Designing a minibinder against Meloidogyne protein yippee-like

Target, protein yippee-like from Meloidogyne: MGRPFLEHMGGRKFYMCCRCKTYLSNKKEIVSHTFRGSTGQAYLFRTVVNITTSKAEARFMLTGQHIVRDVFCKNCNHKLGWMYEFAHEPQQSYKEGHIILERKLLEEKEESDPGLAERTRPLTRASSSSSMSSSGISSVTIT

Starting binder: NKEKLKKIIKIMKKAIYDFQNYLDYIYEQAMKEDDEESKKIIEELKKMLKVLDFMLNELDKMEKKLQ

Folding the sequences together gives this model.
Amino acid sequence: MGRPFLEHMGGRKFYMCCRCKTYLSNKKEIVSHTFRGSTGQAYLFRTVVNITTSKAEARFMLTGQHIVRDVFCKNCNHKLGWMYEFAHEPQQSYKEGHIILERKLLEEKEESDPGLAERTRPLTRASSSSSMSSSGISSVTIT
Amino acid sequence: NKEKLKKIIKIMKKAIYDFQNYLDYIYEQAMKEDDEESKKIIEELKKMLKVLDFMLNELDKMEKKLQ
């Protein structure tokens, strides 16, 4: 039992890393499903667990400058998408703190066990976000 | 009624935000190329963004009036 601390938020329909099947998020956390990434369709999630992030990078987009970080599976290091850390244009601020996961890199599953389907928040949300450096491993939760 | 109109405005704003993000995707692809067609595409995207920005501002004004 080697332990990266892995979190689970429940949910009847949930998403896992397509490579290692690590839980990432659930359907109720989807903010938008109409984004695009390098593999095609991507979903914007409010909360994603069991990920690590790269260093912050400036991305100069048509809609203005954004600060983003690449997102990787905590268990297998597969690149899954990116997170929006900051948006310079006020109209784009709804993205801040949210995570893009590319749909092709996710496996969707439906939980039939009512106990596991219940959504739970991580016990130590603050420690998950506050305990990591930019080079470290972190999970992101948003309430 | 007011609540129905609020919902319609929210749907329209979401559609415009989704379109902006699609424009950002096209922009990113065009910026990888260094040819005349890509430059023309970028200029058209800038024009489209201005229209979308205007629409969002008008919808924001309407939404504030309903609060």

All structures and binding effects here, however plausible, are computed predictions rather than measurements.

1. The binder's Y22 lies against target R36, and its L49 against target L62 and T63. What follows from changing Y to G at position 22 and L to M at position 49? Result: The variant is less likely to bind than the starting design, by the model. It has no reliable placement on the target. Glycine may loosen the first helix, but the changes cannot be judged separately.

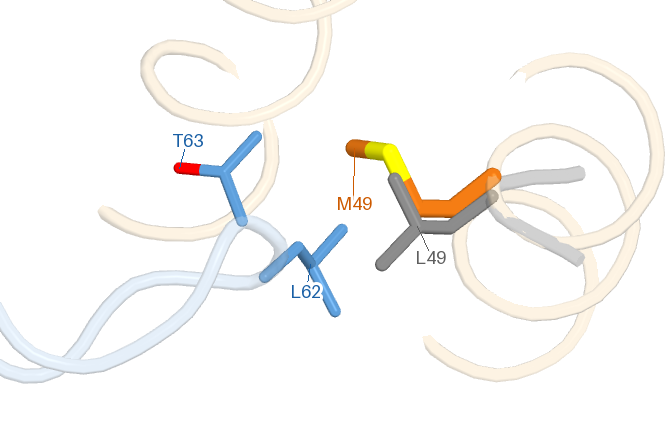
L to M at position 49 beside target L62 and T63, with the old side chain gray, the new one orange and target residues blue. Here and below, any dashes link polar atoms that lie close in one sampled model; the text goes by what most predictions agree on, which may be fewer bonds.

2. Binder K14 grazes target V31 and S32. How does K to T at position 14 fare alongside L to F at position 49, which contacts target L62 and T63? Result: The modelled interaction gets weaker, and the binder's position is uncertain. Phenylalanine may be too bulky here.

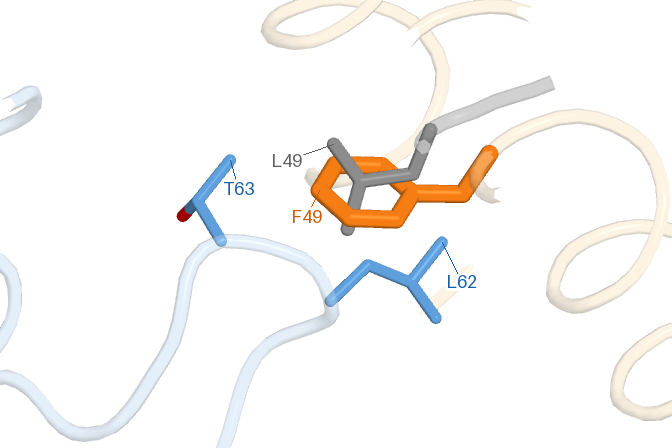
L to F at position 49, with target L62 and T63.

3. Binder N21 rests on target F35 and hydrogen-bonds to Y94 and K95. What if N to L at position 21 accompanies L to F at position 49, beside target L62 and T63? Result: This variant is far inferior by the score, with no dependable arrangement. Leucine's side chain cannot form hydrogen bonds, which probably contributes.

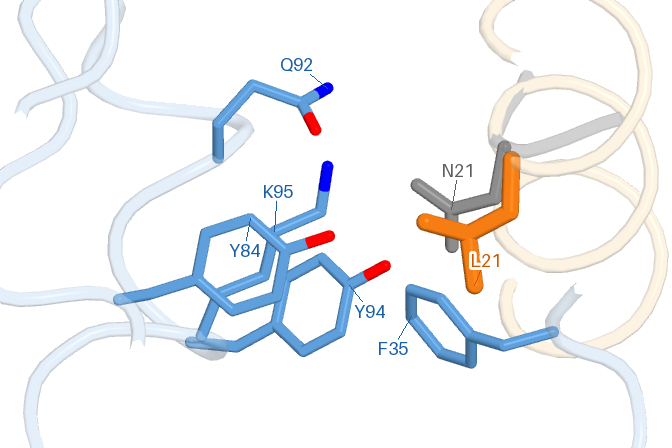
N to L at position 21, overlaid on the earlier pose, with target F35, Y94 and K95.

4. Binder Y17 contacts target Y94, and binder L56 contacts target Q91. What comes of Y to H at position 17 and L to K at position 56? Result: The modelled interaction gets stronger, making this the running best. Both new residues keep those partners, and binder D53 gains a backbone hydrogen bond to target Q91. That bond may help, though neither change is tested alone.

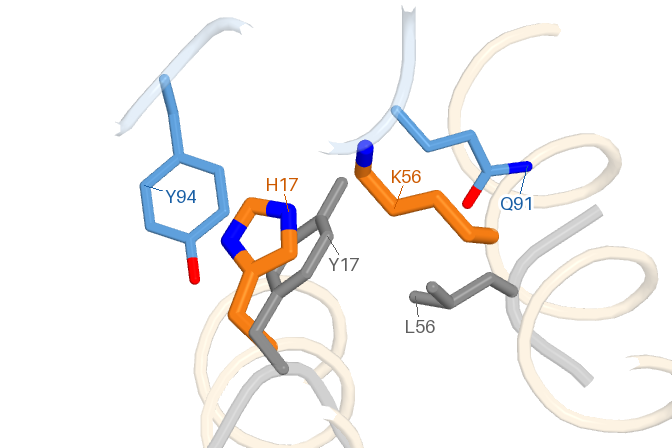
Y to H at position 17 and L to K at position 56, with target Q91 and Y94.

5. Binder D35, in a loop, has no lasting target contact, while L49 meets target L62 and T63. What happens with D to S at position 35 and L to Q at position 49? Result: By the model, binding is much less likely. No clear placement emerges. Glutamine's length may fit poorly, but the loop change could also matter.

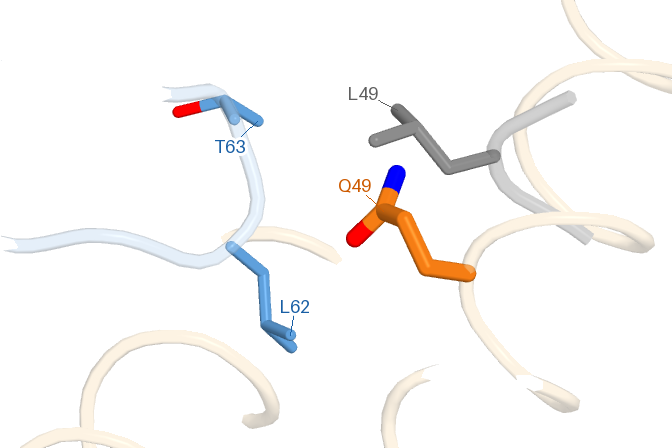
L to Q at position 49, with target L62 and T63.

6. Binder H17 touches target Y94, and binder D18 hydrogen-bonds to target S32 and T34. How do H to Y at position 17 and D to Q at position 18 fare? Result: The variant is inferior to the running best by the score. Tyrosine reaches target Q91, Y94 and I142, while glutamine touches T34 without either bond. Binder D53 and N57 also lose hydrogen bonds to target Q91, perhaps outweighing tyrosine's wider reach.

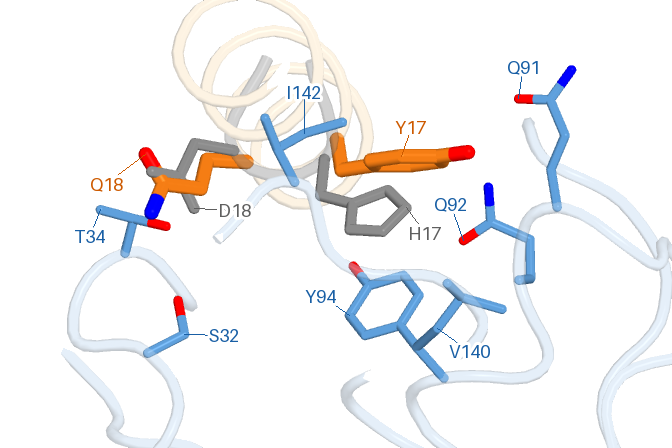
H to Y at position 17 and D to Q at position 18, with target S32, T34, Q91, Y94 and I142.

7. Binder D24 contacts target M61, hydrogen-bonds to T63 and the backbone of L62 and T63, and forms a salt bridge with K95. What does D to A at position 24 do? Result: The modelled interaction gets much weaker, and the binder cannot be placed reliably. This lone change suggests that the carboxylate, well suited to accepting backbone hydrogen bonds, anchors the interface.

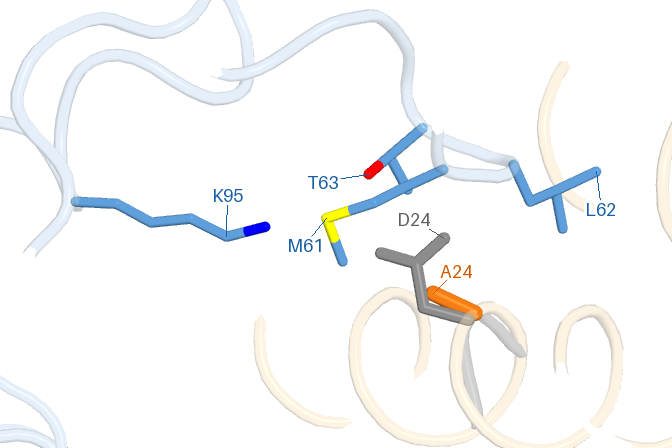
D to A at position 24, overlaid on the earlier pose, with target M61, L62, T63 and K95.

8. Binder L23 leans on target L62, next to binder D24 and its hydrogen bonds. What about L to M at position 23 with D to G at position 24? Result: By the score, the variant is far inferior. Its arrangement is unresolved. Losing the carboxylate could be explanation enough, so methionine's effect stays unknown.

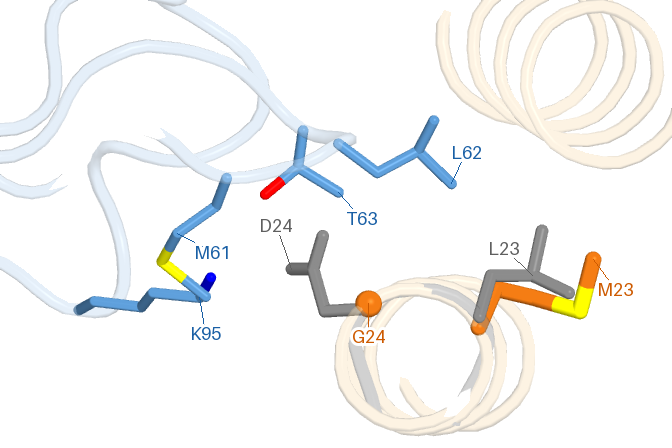
D to G at position 24 and L to M at position 23, overlaid on the earlier pose, with target M61, L62, T63 and K95.

9. Binder N21 touches target F35 and bonds to Y94, while binder D53 has its backbone bond to target Q91. What follows N to L at position 21 and D to T at position 53? Result: Binding is less likely, by the model. The binder shifts, leucine meets target T34, L44, Y84 and K95, and threonine only brushes Q91. The new packing apparently fails to repay the lost hydrogen bonds, including that from binder D18 to target T34.

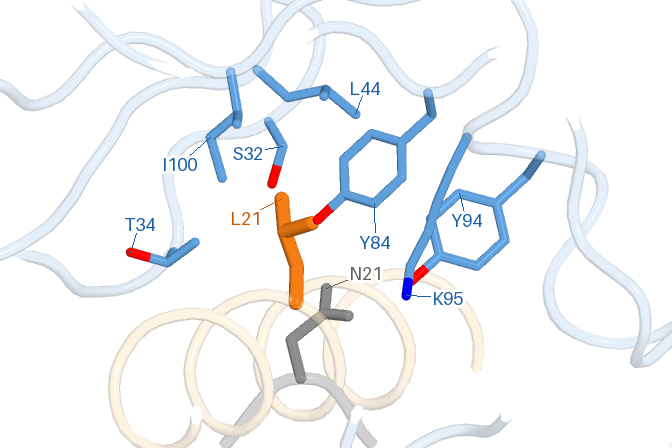
N to L at position 21, with target T34, L44, Y84, Y94 and K95.

10. Binder D18 hydrogen-bonds to target S32 and T34, and binder N21 to target Y94. How do D to Y at position 18 and N to M at position 21 fare? Result: The modelled interaction gets far weaker, with no trustworthy placement. Larger, less polar side chains may disrupt this hydrogen-bonded patch.

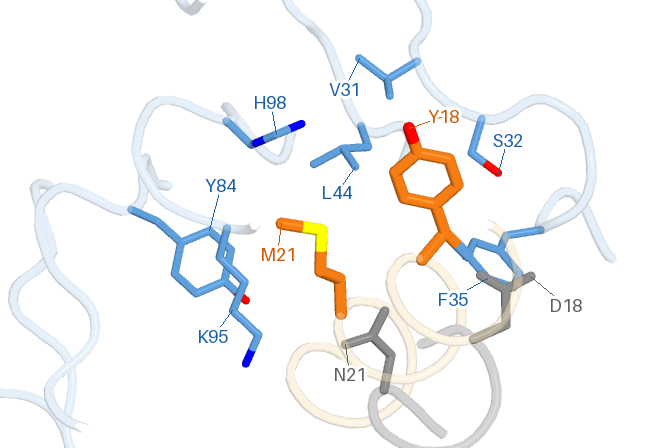
N to M at position 21 and D to Y at position 18, with target S32, F35 and K95.

11. What if the only change is D to M at position 18, replacing the hydrogen-bond partner of target S32 and T34? Result: The variant is about level by the score, and the running best stays. Methionine rests against target T34 without either bond, suggesting that the bonds are dispensable or that packing offsets their loss.

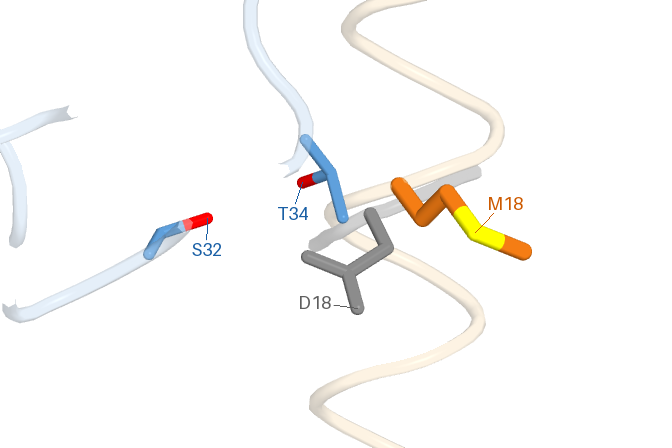
D to M at position 18, with target S32 and T34.

12. Binder D53 and N57, in the second helix, both hydrogen-bond to target Q91. What comes of D to P at position 53 and N to L at position 57? Result: The variant is much less likely to bind, by the model, and finds no convincing position. Proline may distort the helix, while leucine lacks asparagine's bonding amide.

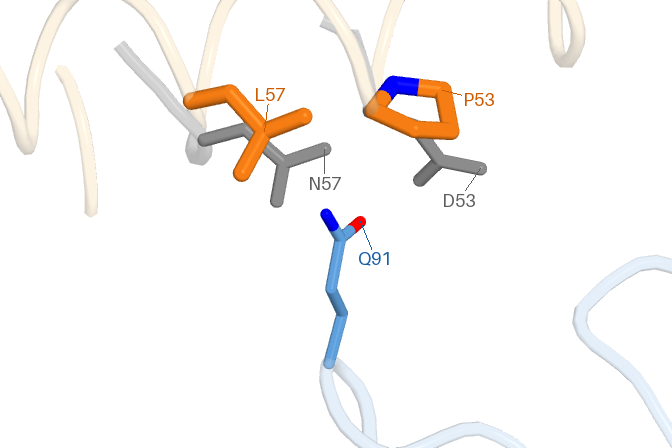
D to P at position 53 and N to L at position 57, with target Q91.

13. Binder E43 has no consistent target partner, while K56 lies against target Q91. What happens with E to A at position 43 and K to L at position 56? Result: Superior by the score, this variant becomes the running best. The restored leucine still touches target Q91. Hydrogen bonds form from binder N21 to target T34 and from binder D60 to target Q91, while binder D53 loses its bond. Alanine may steady the helix, but its share is unknown.

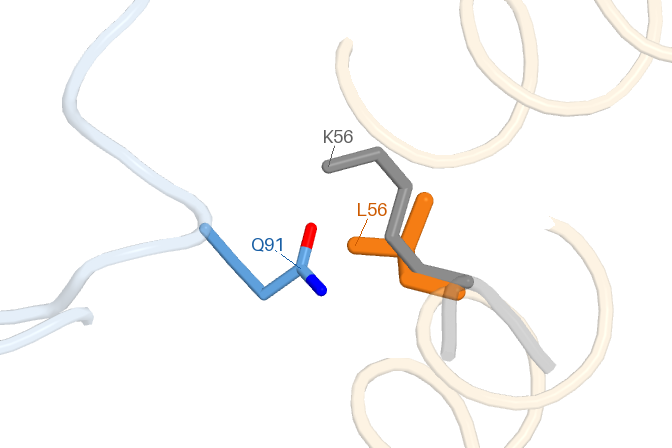
K to L at position 56, with target Q91.

14. Binder D24 bonds to target L62 and T63, while binder K46 skims L62. How do D to S at position 24 and K to R at position 46 fare? Result: The modelled interaction gets much weaker. Both new residues make only faint contact, and binder N21 loses its bond to target Y94. Short, neutral serine probably cannot replace the carboxylate.

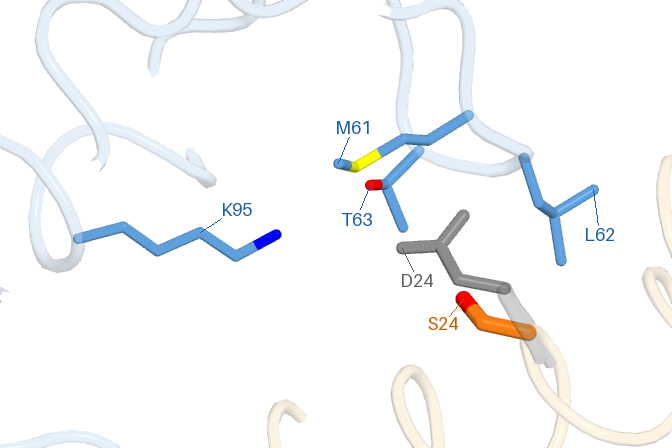
D to S at position 24, with target M61, L62, T63 and K95.

15. Binder Q20 hydrogen-bonds to target Q92, and binder N21 to target T34 and Y94. What follows Q to H at position 20 and N to L at position 21? Result: The pair is far inferior by the score. Histidine keeps the Q92 bond and touches target T63, while leucine meets target F35, L44 and K95. Backbone bonds appear elsewhere, but binder D60 loses its bond to target Q91. Losing asparagine's polar contacts is again a likely cost.

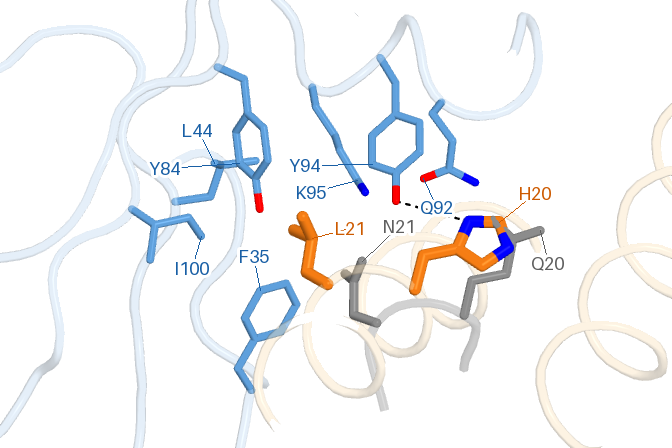
N to L at position 21 and Q to H at position 20, with target F35, L44, Q92, Y94 and K95.

16. Binder H17 sits against target Y94, and binder Y22 now against target T34. What about H to Y at position 17 with Y to T at position 22? Result: By the model, this variant is less likely to bind. Tyrosine retains the Y94 contact, but threonine scarcely reaches T34. Binder N21 and D60 lose their respective bonds to target T34 and Q91, which may explain the decline.

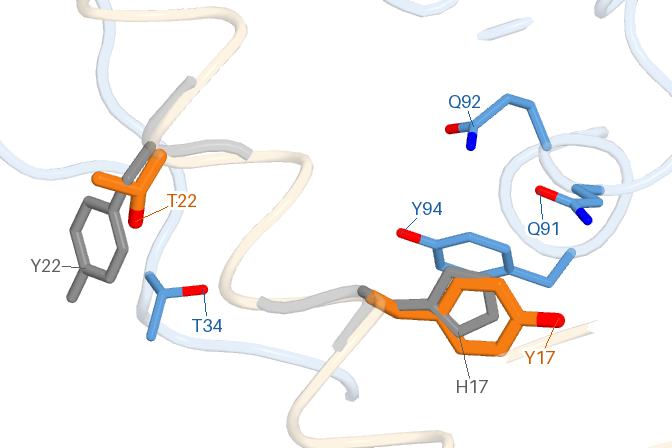
H to Y at position 17 and Y to T at position 22, with target T34, Q91 and Y94.

17. Binder L49 contacts target L62 and T63. What does L to N at position 49 do? Result: The modelled interaction gets stronger, and the variant becomes the running best. Asparagine keeps the L62 contact, binder Q20 now touches target T63, and binder H17 bonds to the backbone of target Q91. Close to leucine in size, asparagine may permit a better fit where the longer methionine, phenylalanine and glutamine might not.

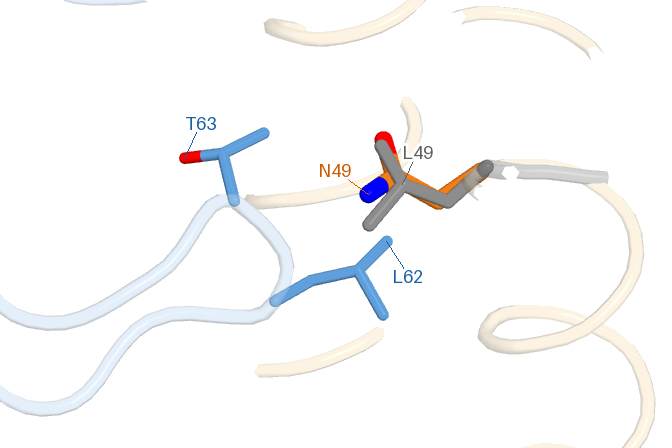
L to N at position 49, with target L62 and T63.

18. Binder L23 rests on target L62, and binder Y25 on target R36. How do L to W at position 23 and Y to Q at position 25 fare? Result: Binding is far less likely, by the model. Tryptophan hardly meets L62, while glutamine contacts target R36 and G37. Salt bridges form to target K95 and R59, but binder N21 and Y22 lose hold of target T34. Poorer packing seems to outweigh the added charge pairs.

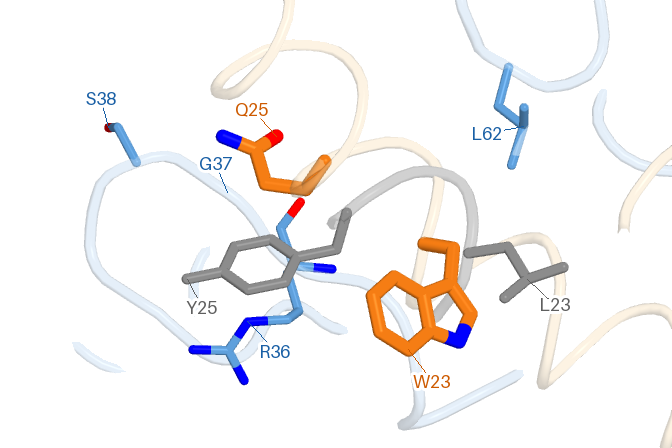
Y to Q at position 25 and L to W at position 23, with target R36, G37 and L62.

19. Binder N21 bonds to target T34 and touches F35, while binder Y27 covers target M61 and L62. What comes of N to Q at position 21 and Y to V at position 27? Result: The variant is far inferior by the score. Glutamine keeps F35 but bonds to target K95 instead, and valine reaches only L62. Binder Y22 and L45 also lose contacts. The longer amide and the missing ring may both contribute.

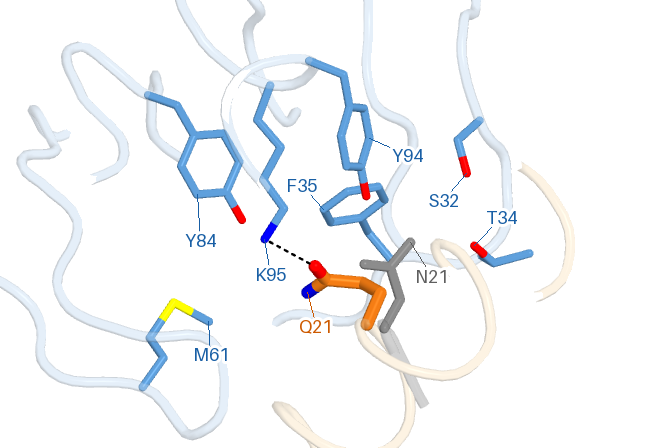
N to Q at position 21, with target T34, F35 and K95.

Variant 17 is the overall best, far superior to the start by the score and with a confidently predicted interface. It carries Y to H at position 17, E to A at position 43 and L to N at position 49.

Final binder: NKEKLKKIIKIMKKAIHDFQNYLDYIYEQAMKEDDEESKKIIAELKKMNKVLDFMLNELDKMEKKLQ

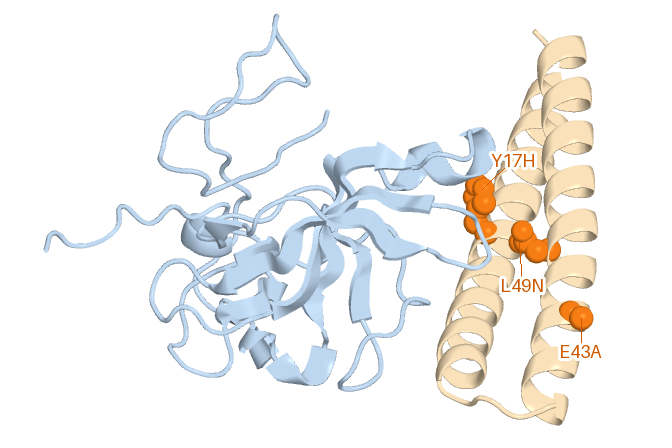
The final complex, with the target pale blue, the binder pale orange and side chains that differ from the start as orange spheres.

The predictions favor aspartate at binder position 24, bonding to target L62 and T63, and asparagine at 21, against target T34 and F35. The case for aspartate is firmer, since position 21 never changes alone. Around target M61 and L62, the favored binder keeps nonpolar packing from L23, Y27 and L45, with compact, polar asparagine at 49. Its Y22 and Y25 rings lie against target T34 and R36.

Near target Q91, Q92 and Y94, the predictions favor designs with histidine at 17, leucine at 56 and hydrogen-bonding side chains at 20, 57 and 60. Binder position 18 accepts methionine as well as aspartate. The predictions disfavor small neutral residues at 24 and, on the evidence of paired changes only, nonpolar or longer residues at 21, longer residues at 49, tryptophan at 23, loss of the rings at 22, 25 and 27, and glycine or proline within the helices.